Designing a minibinder against an Actinomyces DUF6054 family protein

Target, the DUF6054 family protein from Actinomyces: MSVYIRSLKGPYDELLPFLTASIVGRSISASEEPSADVSTAAGRVAVRAFERYSWAGSNRVGMTLTAVEDGDAVHVVGITVGGSQAVFMKINTFGEDAFLETLINACAAWESKHGVLPQR

Starting binder: MTKEEKQFKENTKQVKKAMHQSDHLKVQLAIALSVLKELGVNIDESLAVFDQASKEYDAEMIAAGKIPPKNN

The predicted pose of the binder on its target:
Amino acid sequence: MSVYIRSLKGPYDELLPFLTASIVGRSISASEEPSADVSTAAGRVAVRAFERYSWAGSNRVGMTLTAVEDGDAVHVVGITVGGSQAVFMKINTFGEDAFLETLINACAAWESKHGVLPQR
Amino acid sequence: MTKEEKQFKENTKQVKKAMHQSDHLKVQLAIALSVLKELGVNIDESLAVFDQASKEYDAEMIAAGKIPPKNN
Repeated sequence: MSVYIRSLKGPYDELLPFLTASIVGRSISASEEPSADVSTAAGRVAVRAFERYSWAGSNRVGMTLTAVEDGDAVHVVGITVGGSQAVFMKINTFGEDAFLETLINACAAWESKHGVLPQR
Repeated sequence: MTKEEKQFKENTKQVKKAMHQSDHLKVQLAIALSVLKELGVNIDESLAVFDQASKEYDAEMIAAGKIPPKNN
């Protein structure tokens, strides 16, 4: 299990489709995944779950994206499903890292166009 | 019902529906909310929605015989 978190400039309505398209566009085997859209007084929350099969084997790799609107910022959390069953396959950890890197790279591309929020 | 109560019920319904469609969503969302809380993001209402959706999801899974009843 790996966790990635990044706070990005909005708008939420543009960032969310950009991230989901970047994640799904990497895999032909990606199915339509569960989603939730939540509206709170503090902002909107999106939850998207993704699943990808490794083409080198029968390994499942999952990732959950959580995006939280906070004024002009959007907080993004990506969490992959880490598998202790990797012992027999030896190649499934590659699929897990590649899945998370898709999100990391999408966030970096977004920041290149829209600027970065202050870190630390 | 108030506007806020209607929105809370709708939010709960959305999250619960997603939990039924994904085996890992409940655990992964709990982790995501915990991380966001540690960062100081205001997620109090989102946590309340998650807690209510989790209770309803667990009750429905128990009633369907898909998970065991809570240990007393």

Every structure and binding outcome described here was computed, not measured.

1. Let's talk about Q7Y. In the starting binder, the first template, Gln7 of helix 1 rested against target Ser39. The edit was predicted to hurt binding. The candidate could not be placed reliably, so the cause stayed unclear.

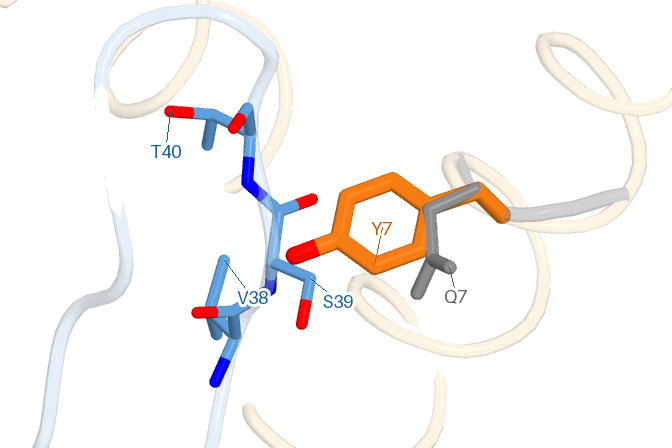
Q7Y laid onto the template's pose near target Ser39, with the old side chain gray, the new one orange and target residues blue. The close-ups each come from a single predicted structure, whose polar contacts are dashed; a bond that most other predictions lack is treated as absent in the text.

2. Q14Y/L36I/E45D touched all three helices. Binder Gln14 had contacted target Ala36, Leu36 had met Val77, and Glu45 had lain against Thr40 while hydrogen-bonding to the Ala41 backbone. In silico, affinity fell far below the template's. No dependable pose emerged, and no single edit could be blamed.

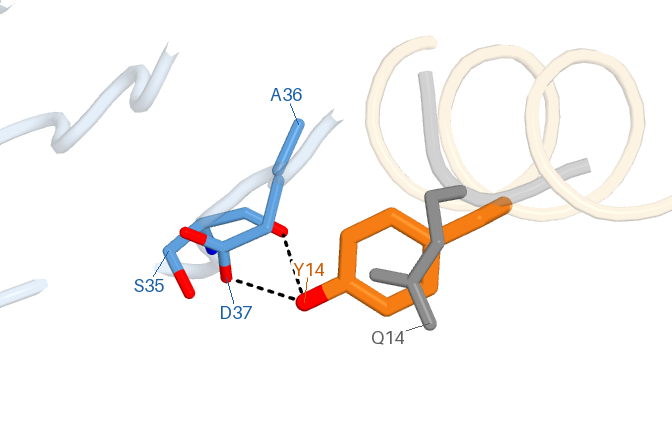
Q14Y beside target Ser35, Ala36 and Asp37.

3. In Q14D/H24Y/L25I, the replaced residues had touched target Ala36, Val81 and Val47, respectively. Introducing these edits raised predicted affinity greatly, and the candidate became the template. On helix 2, Tyr24 kept target Val81, added Ala49 and Thr64, and hydrogen-bonded to the Phe50 backbone, while Ile25 shifted to Pro34 and Ala49. Asp14 kept Ala36 and bonded to the backbone of target Asp37, despite their like charges. Binder Gln28 lost its bond to the Ile79 backbone. Tyrosine's larger ring and hydroxyl plausibly suited the target's strands, although no edit was tested alone.

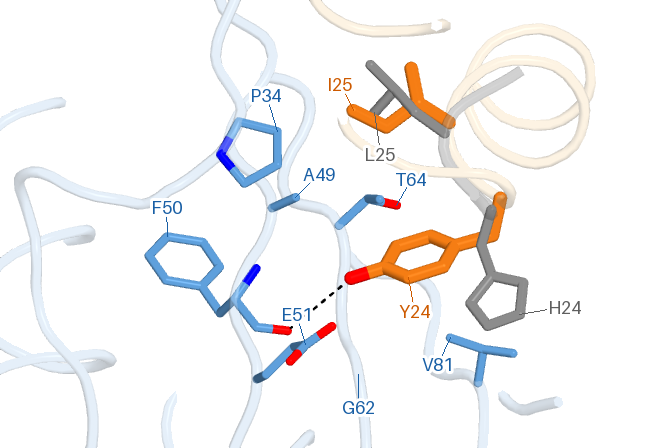
H24Y/L25I among target Pro34, Ala49, Phe50, Thr64 and Val81.

4. Let's talk about A18T/Y24K/L36M/V49M. Binder Ala18 had grazed target residues 34 to 36, Tyr24 had covered Ala49, Thr64 and Val81, Leu36 had met Val68, His75 and Val77, and Val49 had touched Val38. The set badly hurt predicted binding. Its placement was uncertain, but a charged, flexible lysine may have replaced the ring poorly.

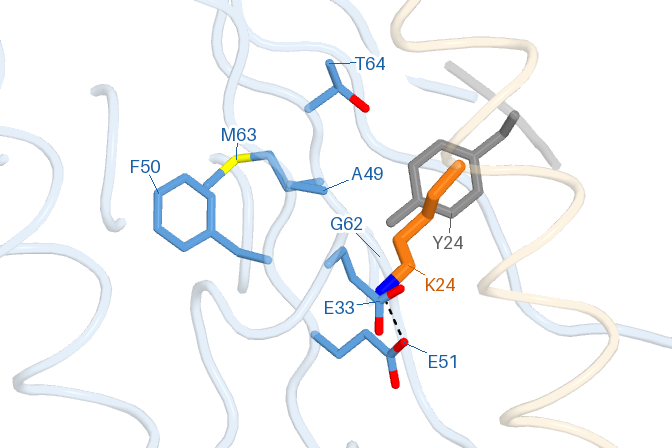
Y24K near target Ala49, Phe50 and Thr64.

5. I25V/E45N/S46N shortened the binder's contact with target Pro34 and Ala49 and altered helix 3, where Glu45 had held Thr40 and Ala41, and Ser46 had brushed Val38, Thr40 and Val45. Computed affinity declined steeply relative to the template. Without a trustworthy structure, the loss went unexplained.

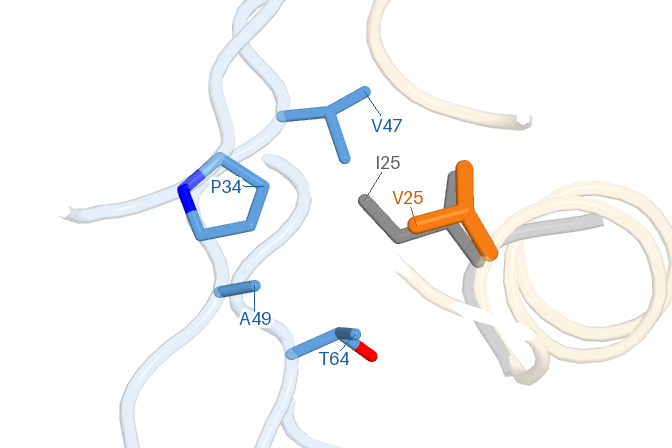
I25V laid onto the template's pose near target Pro34, Val47 and Ala49.

6. I67E changed a binder loop residue with no lasting target contact. Introducing it kept predicted affinity about level, and it was not retained. Glutamate found no partner either, which probably explained the indifference.

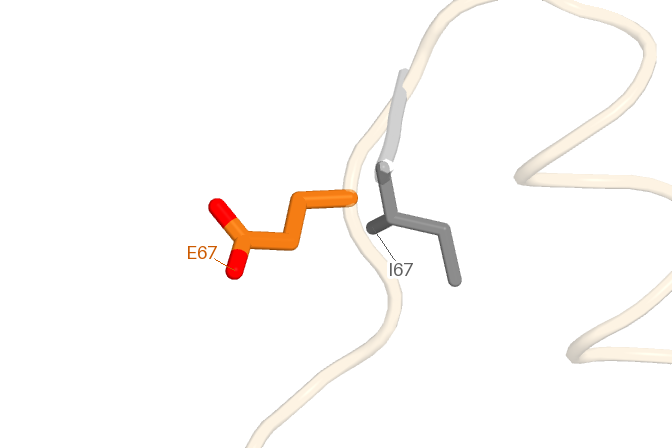
I67E, with no target residue close enough to draw.

7. Let's talk about Y24H/N42D/V49T. Binder Tyr24 had bonded to the target's Phe50 backbone, loop residue Asn42 had touched Ala42, and Val49 had met Val38. Modelled binding suffered greatly. His24 and Thr49 held no steady contacts and Asp42 only skimmed Ala42, though Ile25 gained target Val47. This fitted a preference for tyrosine at 24 without isolating it.

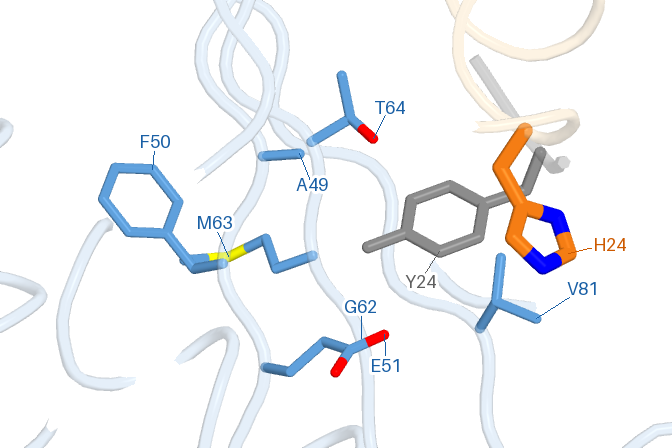
Y24H near target Ala49, Phe50, Thr64 and Val81.

8. D14E lengthened the helix 1 acid that had touched target Ala36 and bonded to the Asp37 backbone. In silico, affinity was on par with the template, which stayed. The bond and the nearby like charge persisted, while packing against target Ala36 lapsed, as did that of Asn42 on Ala42 and Val49 on Val38. Those losses were apparently tolerable.

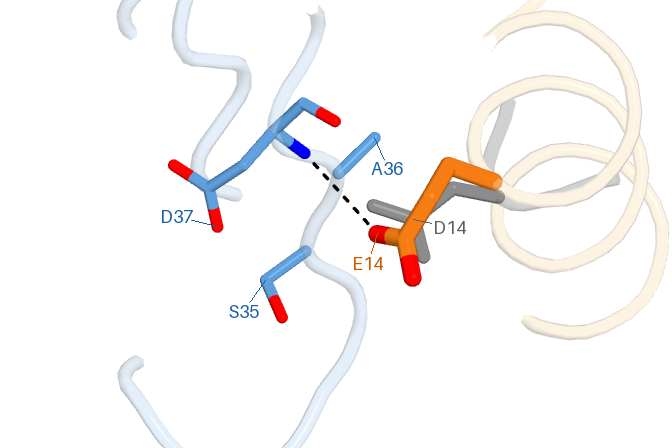
D14E beside target Ala36 and Asp37.

9. Next came K3E/N11G/Y24N/I25P. Binder Lys3 had lacked a steady partner, Asn11 had met target Val38 and bonded to the Ser39 backbone, and Tyr24 and Ile25 had shared the patch around Ala49. Introducing the set lowered predicted affinity sharply. No reliable pose was found; glycine and proline may have weakened their helices, besides removing contacting side chains.

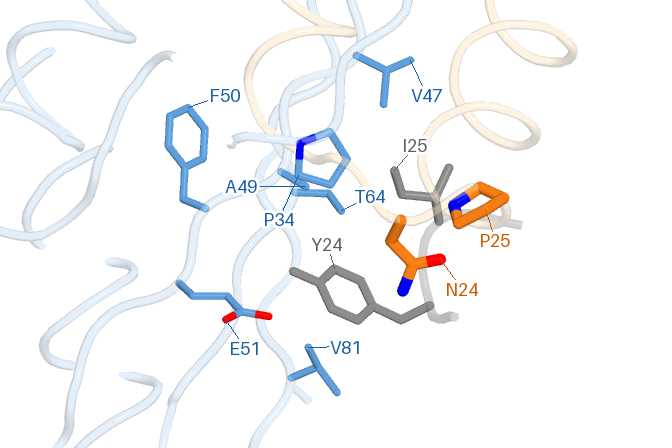
Y24N/I25P laid onto the template's pose near target Pro34, Ala49 and Val81.

10. Let's talk about A32L. Binder Ala32, midway along helix 2, had nestled against target Thr66 and Val77. The edit was predicted to hurt binding severely. The complex could not be modelled with confidence, but leucine was probably too bulky for so close an approach.

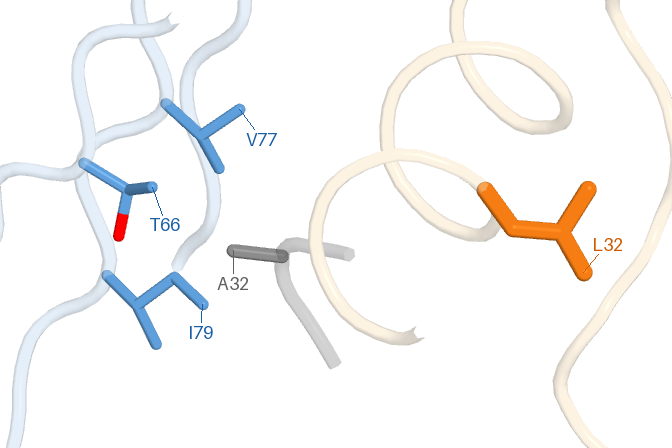
A32L laid onto the template's pose against target Thr66, Val77 and Ile79.

11. E45I replaced the helix 3 glutamate that had lain on target Thr40 and bonded to the Ala41 backbone. Computed affinity dropped far below the template's. Ile45 still touched Thr40, but the bond vanished and the binder sat differently. Glutamate's hydrogen bond, which a hydrocarbon side chain cannot make, may have helped fix the orientation.

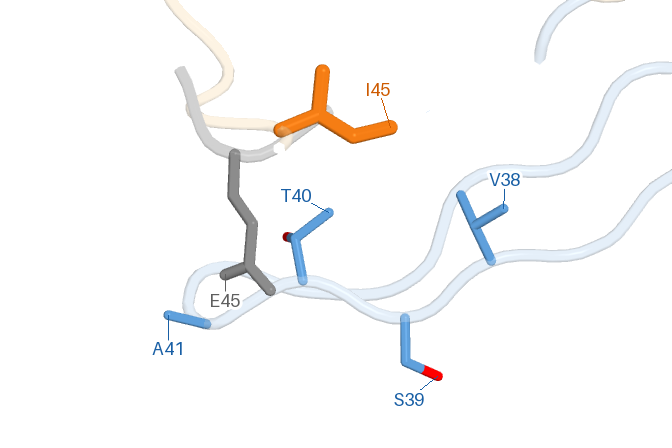
E45I beside target Thr40 and Ala41.

12. A32G removed the binder methyl group facing target Thr66 and Val77. Introducing it lowered predicted affinity. Gly32 only grazed Val77 and Ile79, and binder Tyr24 lost target Thr64. Alanine seemed to match the space, with leucine too large and glycine too small and less favorable to a helix.

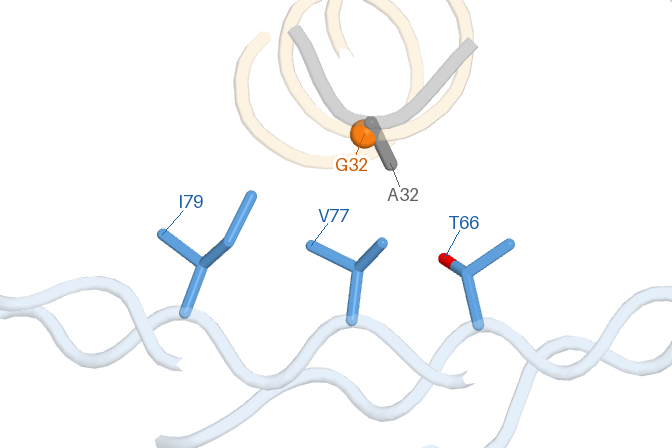
A32G facing target Thr66, Val77 and Ile79.

13. Let's talk about Q21L. Binder Gln21, ending helix 1, had leaned on target Pro34. Predicted binding hardly changed, and the template stayed. Leu21 made the same contact, suggesting that the amide was dispensable.

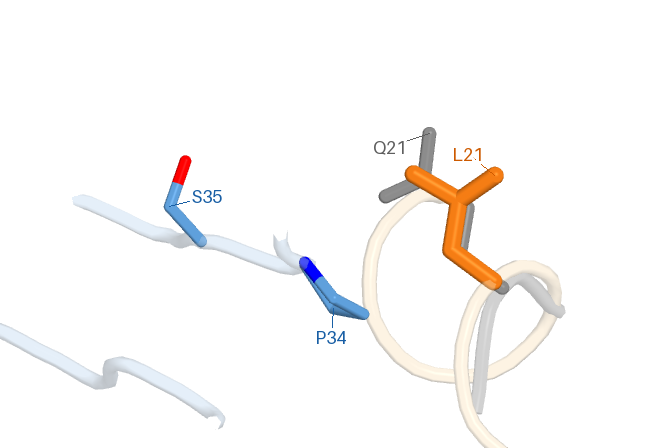
Q21L beside target Pro34 and Ser35.

14. Q28D altered a helix 2 residue that had contacted target Thr64 and Ile79, hydrogen-bonding to Thr64 and the Thr80 backbone. In silico, affinity improved, making this the template. Asp28 kept all but the Thr80 bond; binder Ile25 gained Val47, while Tyr24 lost Ala49 and Thr64. A short carboxylate may have suited the Thr64 hydroxyl better, though the contacts alone did not explain the gain.

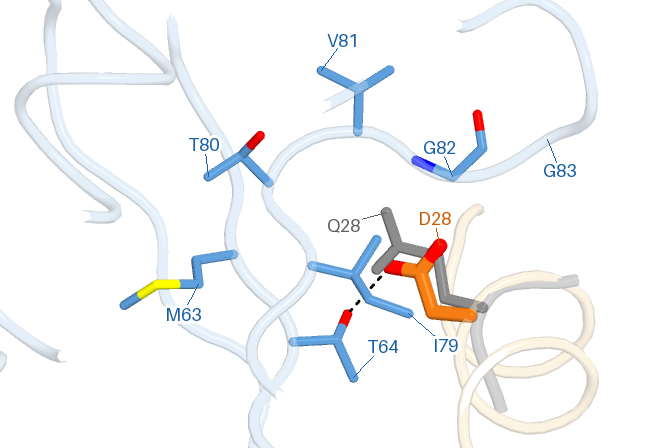
Q28D near target Thr64, Ile79 and Thr80.

15. I67E was tried on the new template, where loop residue Ile67 still lacked a steady partner. Introducing it left expected affinity much the same, and it was not kept. Glu67 again stayed unengaged, presumably outside the interface.

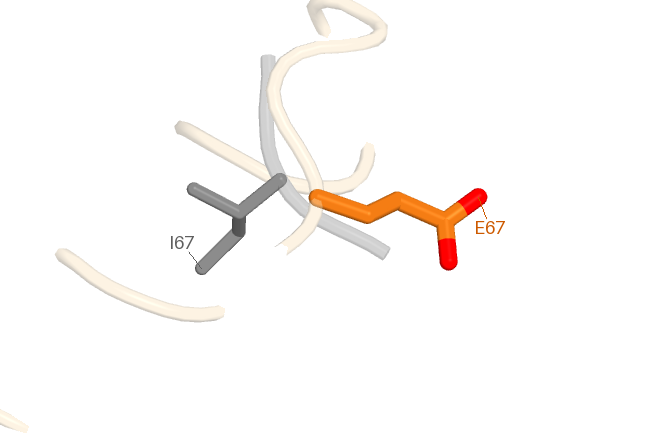
I67E, with no target residue within drawing range.

16. Let's talk about S22F/L39K/S46A. Binder loop residue Ser22 had touched target Pro34, Leu39 on helix 2 had brushed Ile5, and Ser46 had skimmed Val38, Thr40 and Val45. Predicted binding was essentially unchanged, so the template stayed. Phe22 added target Ala49, Lys39 settled against Ile5, and Ala46 remained marginal. Extra contact evidently did not guarantee a gain.

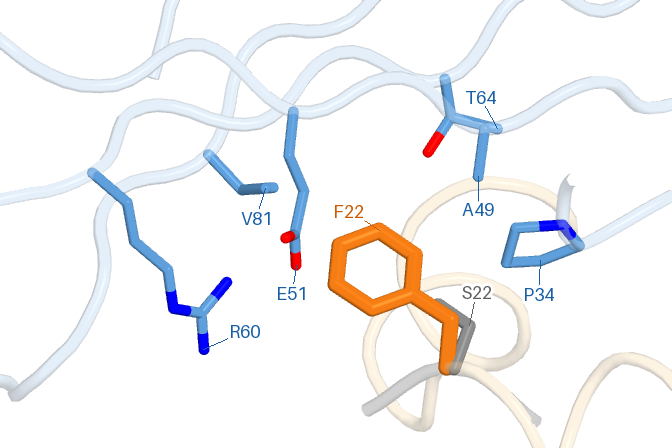
S22F near target Pro34 and Ala49.

17. In V27P/L36W/L39K/S46A, binder Val27 had lacked steady contacts, Leu36 had met target Val68, His75 and Val77, and Leu39 and Ser46 had touched only lightly. In silico, affinity improved over the template, and all four edits were kept. Trp36 spanned target Ile5, Arg6, His75, Val76 and Val77, while Lys39 lay against Arg120 with hydrogen bonds involving both backbones. Pro27 and Ala46 made little or no contact. Binder Tyr24, Val35 and Val41 gained target Gly62, Val77 and Asp70, respectively, and Ile25 lost Pro34. Since L39K/S46A had brought no gain alongside S22F, the broad indole bridging two strands was a plausible cause, but it was never isolated.

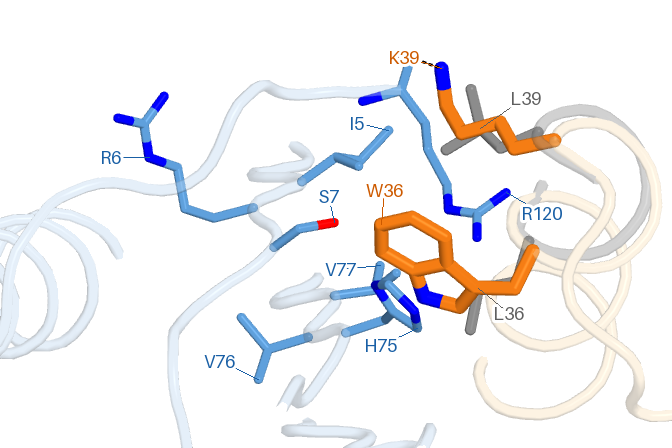
L36W/L39K among target Ile5, Arg6, His75, Val77 and Arg120.

Candidate 17 was the best overall, with a confidently modelled interface and far better predicted binding than the start. It carried Q14D/H24Y/L25I/V27P/Q28D/L36W/L39K/S46A.

Final binder: MTKEEKQFKENTKDVKKAMHQSDYIKPDLAIALSVWKEKGVNIDEALAVFDQASKEYDAEMIAAGKIPPKNN

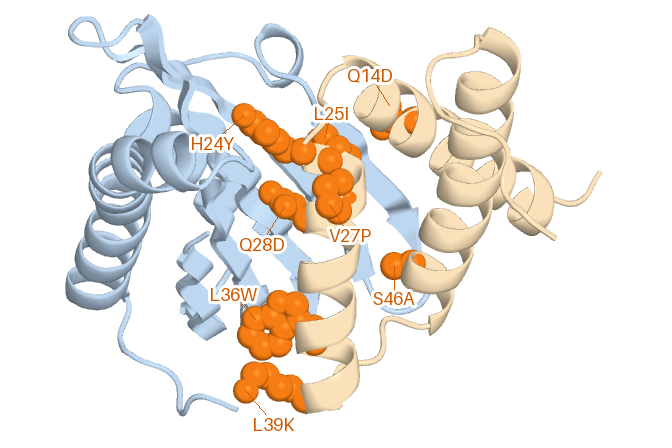
The final complex, with the target pale blue, the binder pale orange and side chains that differ from the start as orange spheres.

The predictions favored a binder that laid helix 2 across the target's largely nonpolar strands. Single edits supported a small alanine at binder position 32, a short hydrogen-bonding aspartate at 28 facing target Thr64 and, on the flanking helices, glutamate at 45 and glutamine over tyrosine at 7. Grouped edits pointed less firmly to large aromatics at 24 and 36, isoleucine at 25, lysine at 39 and an acid at 14 reaching the target's backbone. Positions 21 and 67 tolerated the changes tried. The predictions disfavored leucine or glycine at 32, a nonpolar isoleucine at 45, and every combination that removed Tyr24.